Scientist: The target is a DUF3081 domain-containing protein from an unclassified Oleiphilus.

Target sequence: MENRIEVRKLLLAAEKVRQHGEQKSGRYFYSGLTLEMSFDGYTFVLSTPKASISVFFHNKFQANYRNNIELEELYDLACKIAKTDAA

Starting binder: QQQQQQQPAPGPHHTEIGENKLSIKDYLENDLEIARFLAKFGKGGAKYKKIIELLEKALKKLN

This is the structural model for those sequences.
């Protein structure tokens, strides 16, 4: 599972969430995915209620999850959102 | 499938750190795109601007 997570896909999803999402208190929410910036301002976090992935420079990520199913759900949602072309 | 729950057992939390192994050009392109994205969030534009300039210079040398 972890070898399938691509930082590029996460970034594309984050751009879609920022573009189309509702902004509330510094967070963007779109289609079940939440986007926020880390406190230090050098990472962003994509999350669902069940799991999160933080994206760092140098093509690195950190995932926090209880089981692989919840991580896969987050990543599959991110990939779906990344493919959205409609405004 | 209903289960009786008196006290839900907390599942183990996993923290996984990963890295996509890519070419140097792909690393720099991804970092540039991330820096540009973060610059849209942050109010400290000067720090992201310097990072962007350095990454653009490095990518020019690879062309």
């Amino acid at each position: 599972m972890e070898n399938r997570i691509e930082v590029r896909k996460l970034l594309l999803a984050a751009e879609k969430v920022r573009q189309h999402g509702e902004q509330k208190s510094g967070r963007y929410f779109y289609s079940g995915l939440t986007l926020e910036m880390s406190f230090d301002g050098y990472t962003f976090v994509l999350s669902t209620p069940k799991a999160s992935i933080s994206v760092f420079f140098h093509n690195k990520f950190q995932a926090n999850y209880r089981n692989n199913i919840e991580l896969e759900e987050l990543y599959d949602l991110a990939c779906k959102i990344a493919k959205t072309d409609a405004a | 499938q209903q289960q009786q729950q008196q006290q839900p057992a907390p599942g183990p939390h996993h923290t996984e750190i990963g890295e996509n192994k890519l070419s140097i050009k792909d690393y720099l392109e991804n970092d540039l795109e991330i820096a540009r994205f973060l610059a849209k969030f942050g109010k400290g534009g000067a720090k992201y601007k310097k990072i962007i300039e350095l990454l653009e210079k490095a990518l020019k040398k690879l062309n």

Colleague: All structures and outcomes here are computed predictions, untested by experiment.

Scientist: The first candidate makes the binder edits E19V, N20E and F37Y. E19 touches target K60, N20 hydrogen-bonds to target I5, V7 and N59, and F37 rests among target L11, A14, L35 and F44. What happens?

Colleague: Computed binding goes down sharply, so the starting binder remains the template for further edits. No reliable pose emerges, leaving the cause unclear.

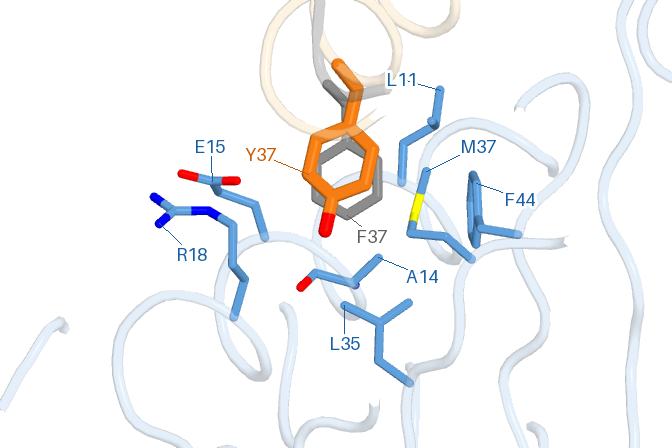
F37Y near target L11, A14, L35 and F44, with the old side chain gray, the new one orange and target residues blue. Throughout, dashed lines are the polar contacts of just the one model drawn; the text goes by what most predictions agree on, which may be fewer bonds.

Scientist: What about A35G and L38K in the binder's second helix? Both original residues touch target F57, and L38 also meets target Y42 and F44.

Colleague: That scores far below the template, again without a dependable pose. Glycine may loosen the helix, while lysine probably suits those aromatic neighbors poorly.

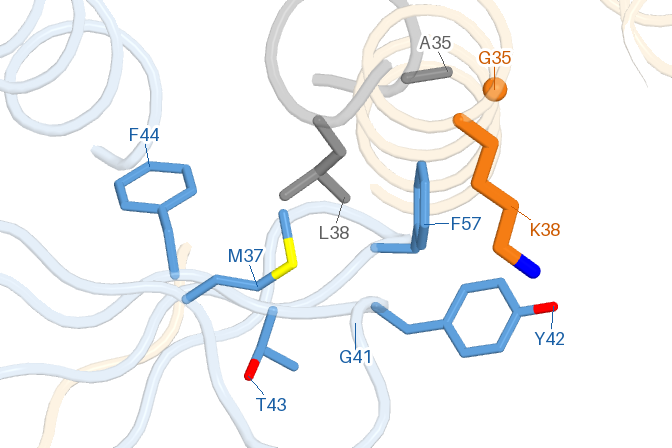
L38K and A35G, overlaid on the earlier pose, near target Y42, F44 and F57.

Scientist: And G18K with Y48F? G18, in the binder's strand, pairs backbones with target F61. Y48, in the third helix, touches target Y42 and hydrogen-bonds to target G41.

Colleague: Computed binding is about unchanged, and the template stays. K18 preserves the pairing and reaches target E2. F48 lacks the bonding hydroxyl but touches target Y42 and F57, so added packing may offset lost hydrogen bonds.

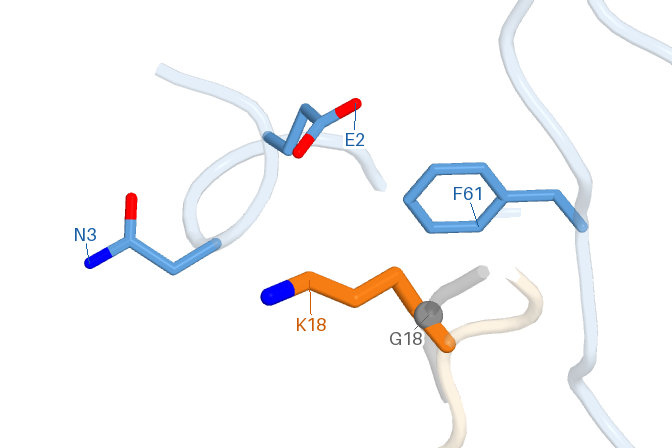
G18K beside target E2, N3 and F61.

Scientist: Take E16Q, I17L, F37Y and I51V. E16 hydrogen-bonds to target A63 and Y65, I17 touches target Q62, F37 occupies its largely nonpolar patch, and I51 grazes target Y42.

Colleague: This candidate underperforms in silico, with an uncertain pose. Both candidates containing F37Y fall behind, perhaps because burying a hydroxyl is costly, but neither isolates it.

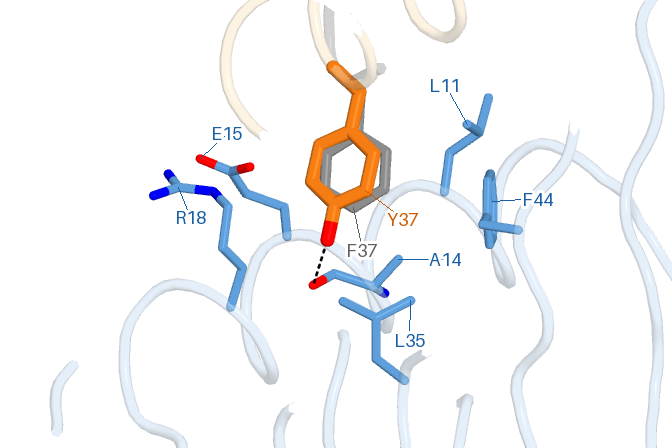
F37Y among target L11, A14, E15, R18, L35 and F44.

Scientist: How about H14Y, F41M and G44H? H14 pairs backbones with target Y65, F41 lies against target Y28, L35 and M37, and G44 has no lasting partner.

Colleague: They are predicted to boost binding and enter the template. Y14 keeps the pairing, and H44 makes no stable contact. M41 adds target R18 and E36 to the old partners, so its flexible chain may fit better, though credit can't be divided.

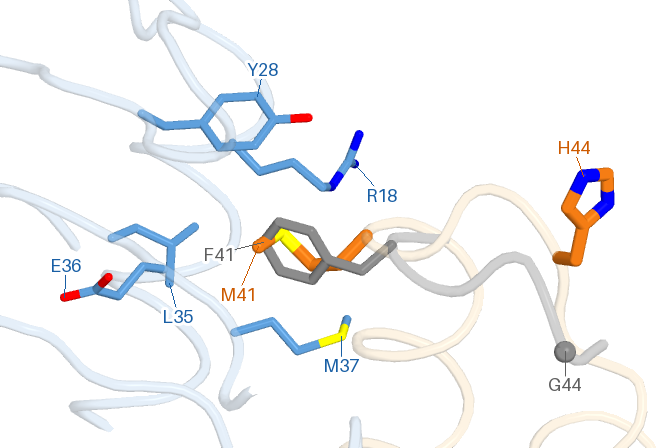
F41M and G44H, with target R18, Y28, L35, E36 and M37.

Scientist: Consider Y14T, E19N, K40Q and I51W. Y14 lies against target Y65 and R66, E19 touches target K60, K40 sits by target R18, and I51 grazes target Y42.

Colleague: The set comes out behind in the prediction. Q40 hydrogen-bonds to target R18 and W51 reaches target F57, but T14 now touches target Q62 instead. The strand loses its bonds to target A63, N64 and Y65, which probably outweighs the gains.

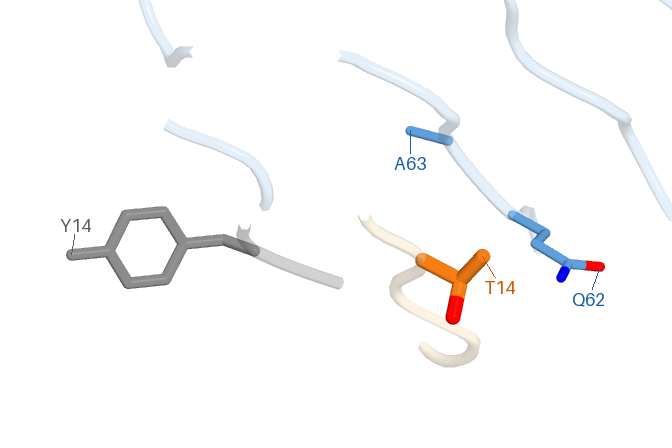
Y14T near target Q62 and A63, with the old binder overlaid on the new pose.

Scientist: What of I17T, I34M and K43R? I17 touches target Q62, I34 touches target F57, and K43, in a loop, has no regular partner.

Colleague: Computed binding goes up, making this the template. T17 keeps its contact and R43 stays free, while M34 spans target L11, F44, V55, F56 and F57. Methionine's longer reach into this hydrophobic patch is the likeliest explanation, though it isn't tested alone.

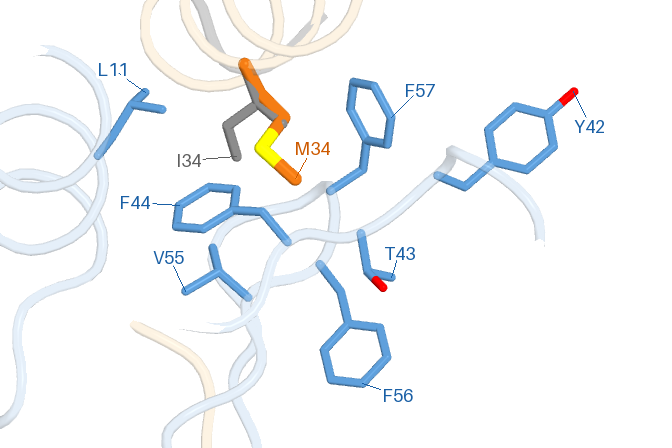
I34M among target L11, F44, V55, F56 and F57.

Scientist: And Y14F, N20R and E33D? Y14 pairs with target Y65, N20 bonds to the target backbone at I5, V7 and N59, and E33 brushes target L11.

Colleague: These are predicted to diminish binding. D33 forms a salt bridge with target R8, but the binder shifts, and F14 and R20 lose their hold. Arginine may be too long to replace asparagine in this loop.

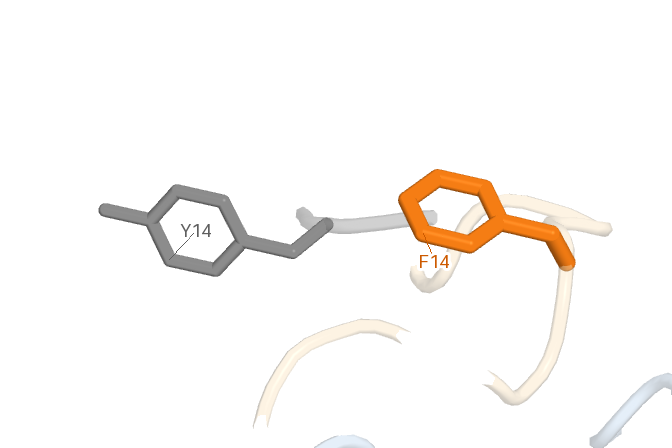
Y14F, with the old binder overlaid on the new pose and no target residue near enough to draw.

Scientist: Suppose the edits are E19G, N20K and L22R. E19 touches target K60, N20 makes those backbone bonds, and L22 leans on target N59.

Colleague: That falls far behind in the prediction. The binder moves, G19 and K20 disengage, R22 only skims target N59, and binder Y14 leaves target Y65. Disturbing this loop seems to unseat the adjoining strand.

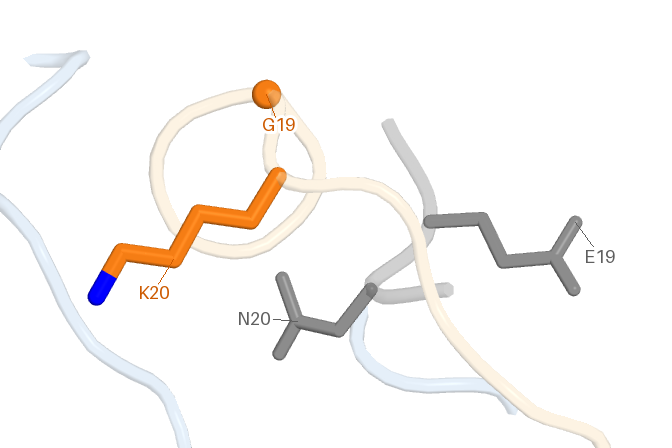
N20K and E19G, with the old binder overlaid on the new pose and no target residue within drawing range.

Scientist: What about T15Q and N20Q? T15 touches target Q62 and hydrogen-bonds to target N64, while N20 links target I5, V7 and N59.

Colleague: The pair scores below the template. Q15 keeps both contacts, but Q20 retains only a bond to target N59. One extra methylene probably misplaces the amide that bonds to the target's backbone.

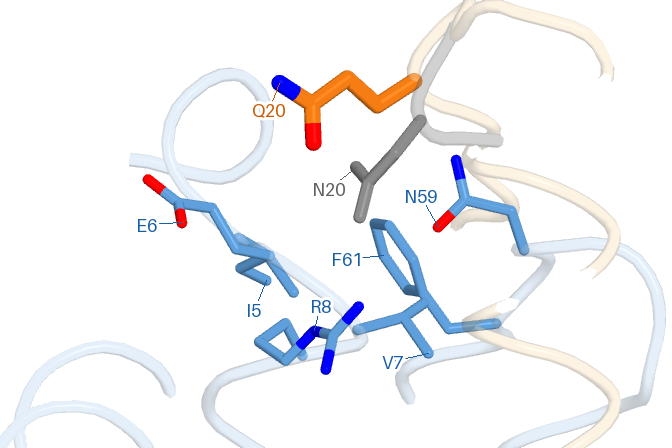
N20Q near target I5, V7 and N59.

Scientist: Next are Q3H, K40A, Y48N and I51K. Q3 and I51 lack stable contacts. K40 forms a salt bridge with target E15 beside target R18, and Y48 contacts target G41, Y42 and F57.

Colleague: This candidate outperforms the template in silico and replaces it. A40 still touches target R18, plausibly relieving repulsion between positive charges at the price of the salt bridge. N48 nearly lets go, K51 settles against target F57, and binder R43 gains target M37 and F39. H3 remains free.

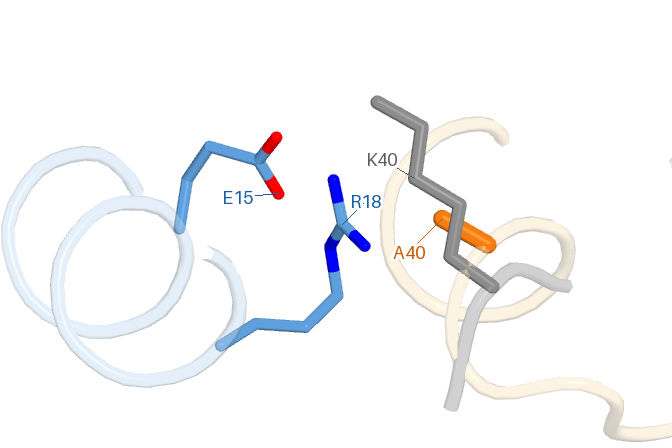
K40A beside target E15 and R18.

Scientist: And Y27F with R43K? Y27 touches target H58 and N59. R43 touches target M37 and G41 and bonds to the backbone of target F39.

Colleague: The pair comes out ahead in the prediction and is carried forward. F27 keeps only target H58, and K43 keeps the packing without the hydrogen bond. These contacts don't explain the gain.

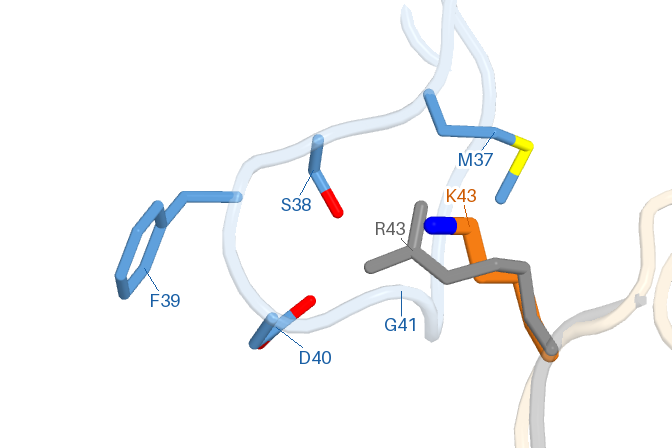
R43K near target M37, F39 and G41.

Scientist: How do T15Q, G18A and F27Y fare? T15 contacts target Q62 and N64, G18 pairs with target F61, and F27 touches target H58.

Colleague: Computed binding goes down. Y27 keeps its contact, but Q15 takes over the pairing with target F61 and A18 disengages, suggesting the strand slips out of register. The trigger is unclear, since Q15 and K18 each stay in place in earlier candidates.

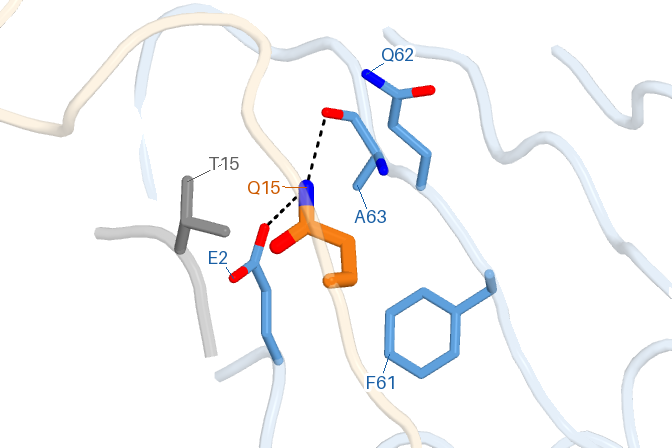
T15Q near target E2, F61 and Q62, with the old binder overlaid on the new pose.

Scientist: Take E16L, L22F, N30D and K43S. E16 hydrogen-bonds to target Y65, L22 touches target N59, N30 meets target R8, L11 and N59, and K43 touches target M37 and G41.

Colleague: They are predicted to diminish binding greatly, despite new salt bridges to target R8, including one from D30. L16 cannot make glutamate's hydrogen bond, F22 hardly reaches target N59, D30 loses target L11, and S43 loses target M37. Those losses may add up.

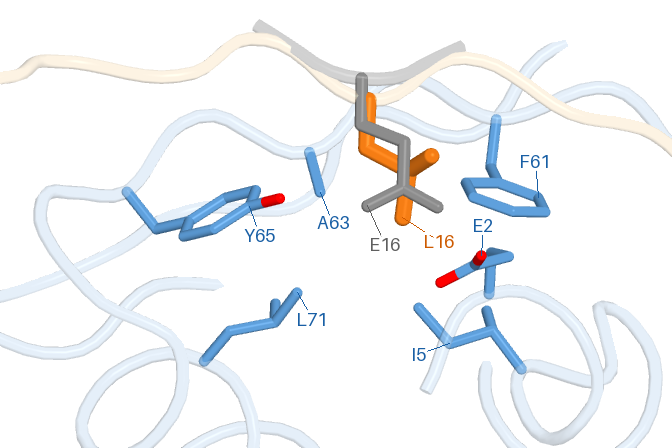
E16L among target E2, F61, A63 and Y65.

Scientist: What about E16F, F37M and H44Y? E16 bonds to target A63 and Y65, F37 touches target A14, E15, R18, L35 and F44, and H44 now hydrogen-bonds to target D40 and Y42.

Colleague: This underperforms in silico. F16 loses target Y65, M37 keeps only target A14 and F44, and Y44 bonds to target F39 instead. Methionine may fill that patch less fully than a ring, though any of the edits could contribute.

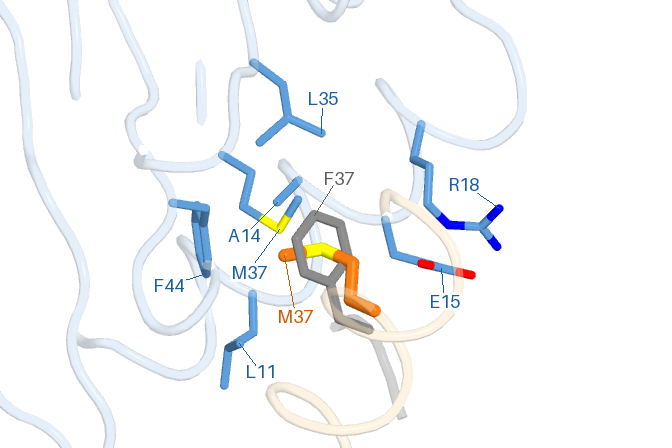
F37M with target A14, E15, R18, L35 and F44.

Scientist: And N20Y, N30Y, A40Y and K43S? N20 holds target I5, V7 and N59, N30 bonds to target N59, A40 touches target R18, and K43 meets target M37 and G41.

Colleague: That scores far below the template. Y30 spreads across target V7, L11 and F57, and Y40 keeps target R18, but the binder shifts, Y20 and S43 detach, and Y14 loses its pairing. The added packing apparently cannot replace the loop and strand anchors.

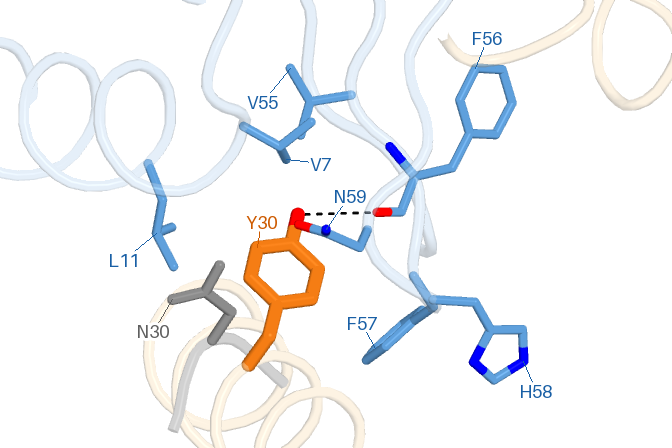
N30Y near target V7, L11, F56, F57, H58 and N59.

Scientist: Which design is best overall?

Colleague: The template that takes in Y27F and R43K, whose predicted binding is far above the start's: QQHQQQQPAPGPHYTETGENKLSIKDFLENDLEMARFLAAMGKHGAKNKKKIELLEKALKKLN

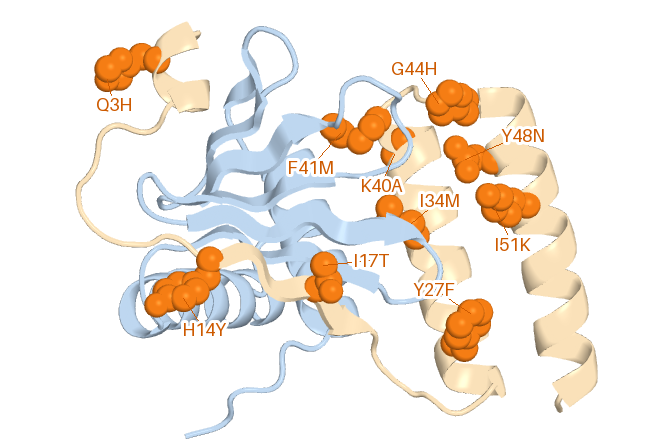
The final complex, with the target pale blue, the binder pale orange and side chains that differ from the start as orange spheres.

Scientist: So what does this target want from a binder?

Colleague: The predictions favor a binder strand, positions 14 to 18, paired in register with target F61, A63 and Y65, with Y14 and E16 against target Y65. Just beyond it, they favor the short amide of N20 bonding to the target backbone. Every candidate replacing E16 or N20 falls behind, though always alongside other edits.

On the binder's second helix, they favor nonpolar side chains: flexible M34 and M41, aromatic F37, and L38, together covering target L11, L35, M37, F44 and F57. Polar N30 and D31 hydrogen-bond to target N59 and H58, and small, uncharged A40 sits by target R18. They suggest avoiding longer side chains at binder position 20, tyrosine at 37, glycine at 35 combined with lysine at 38, and new salt bridges gained at the expense of the strand's hydrogen bonds.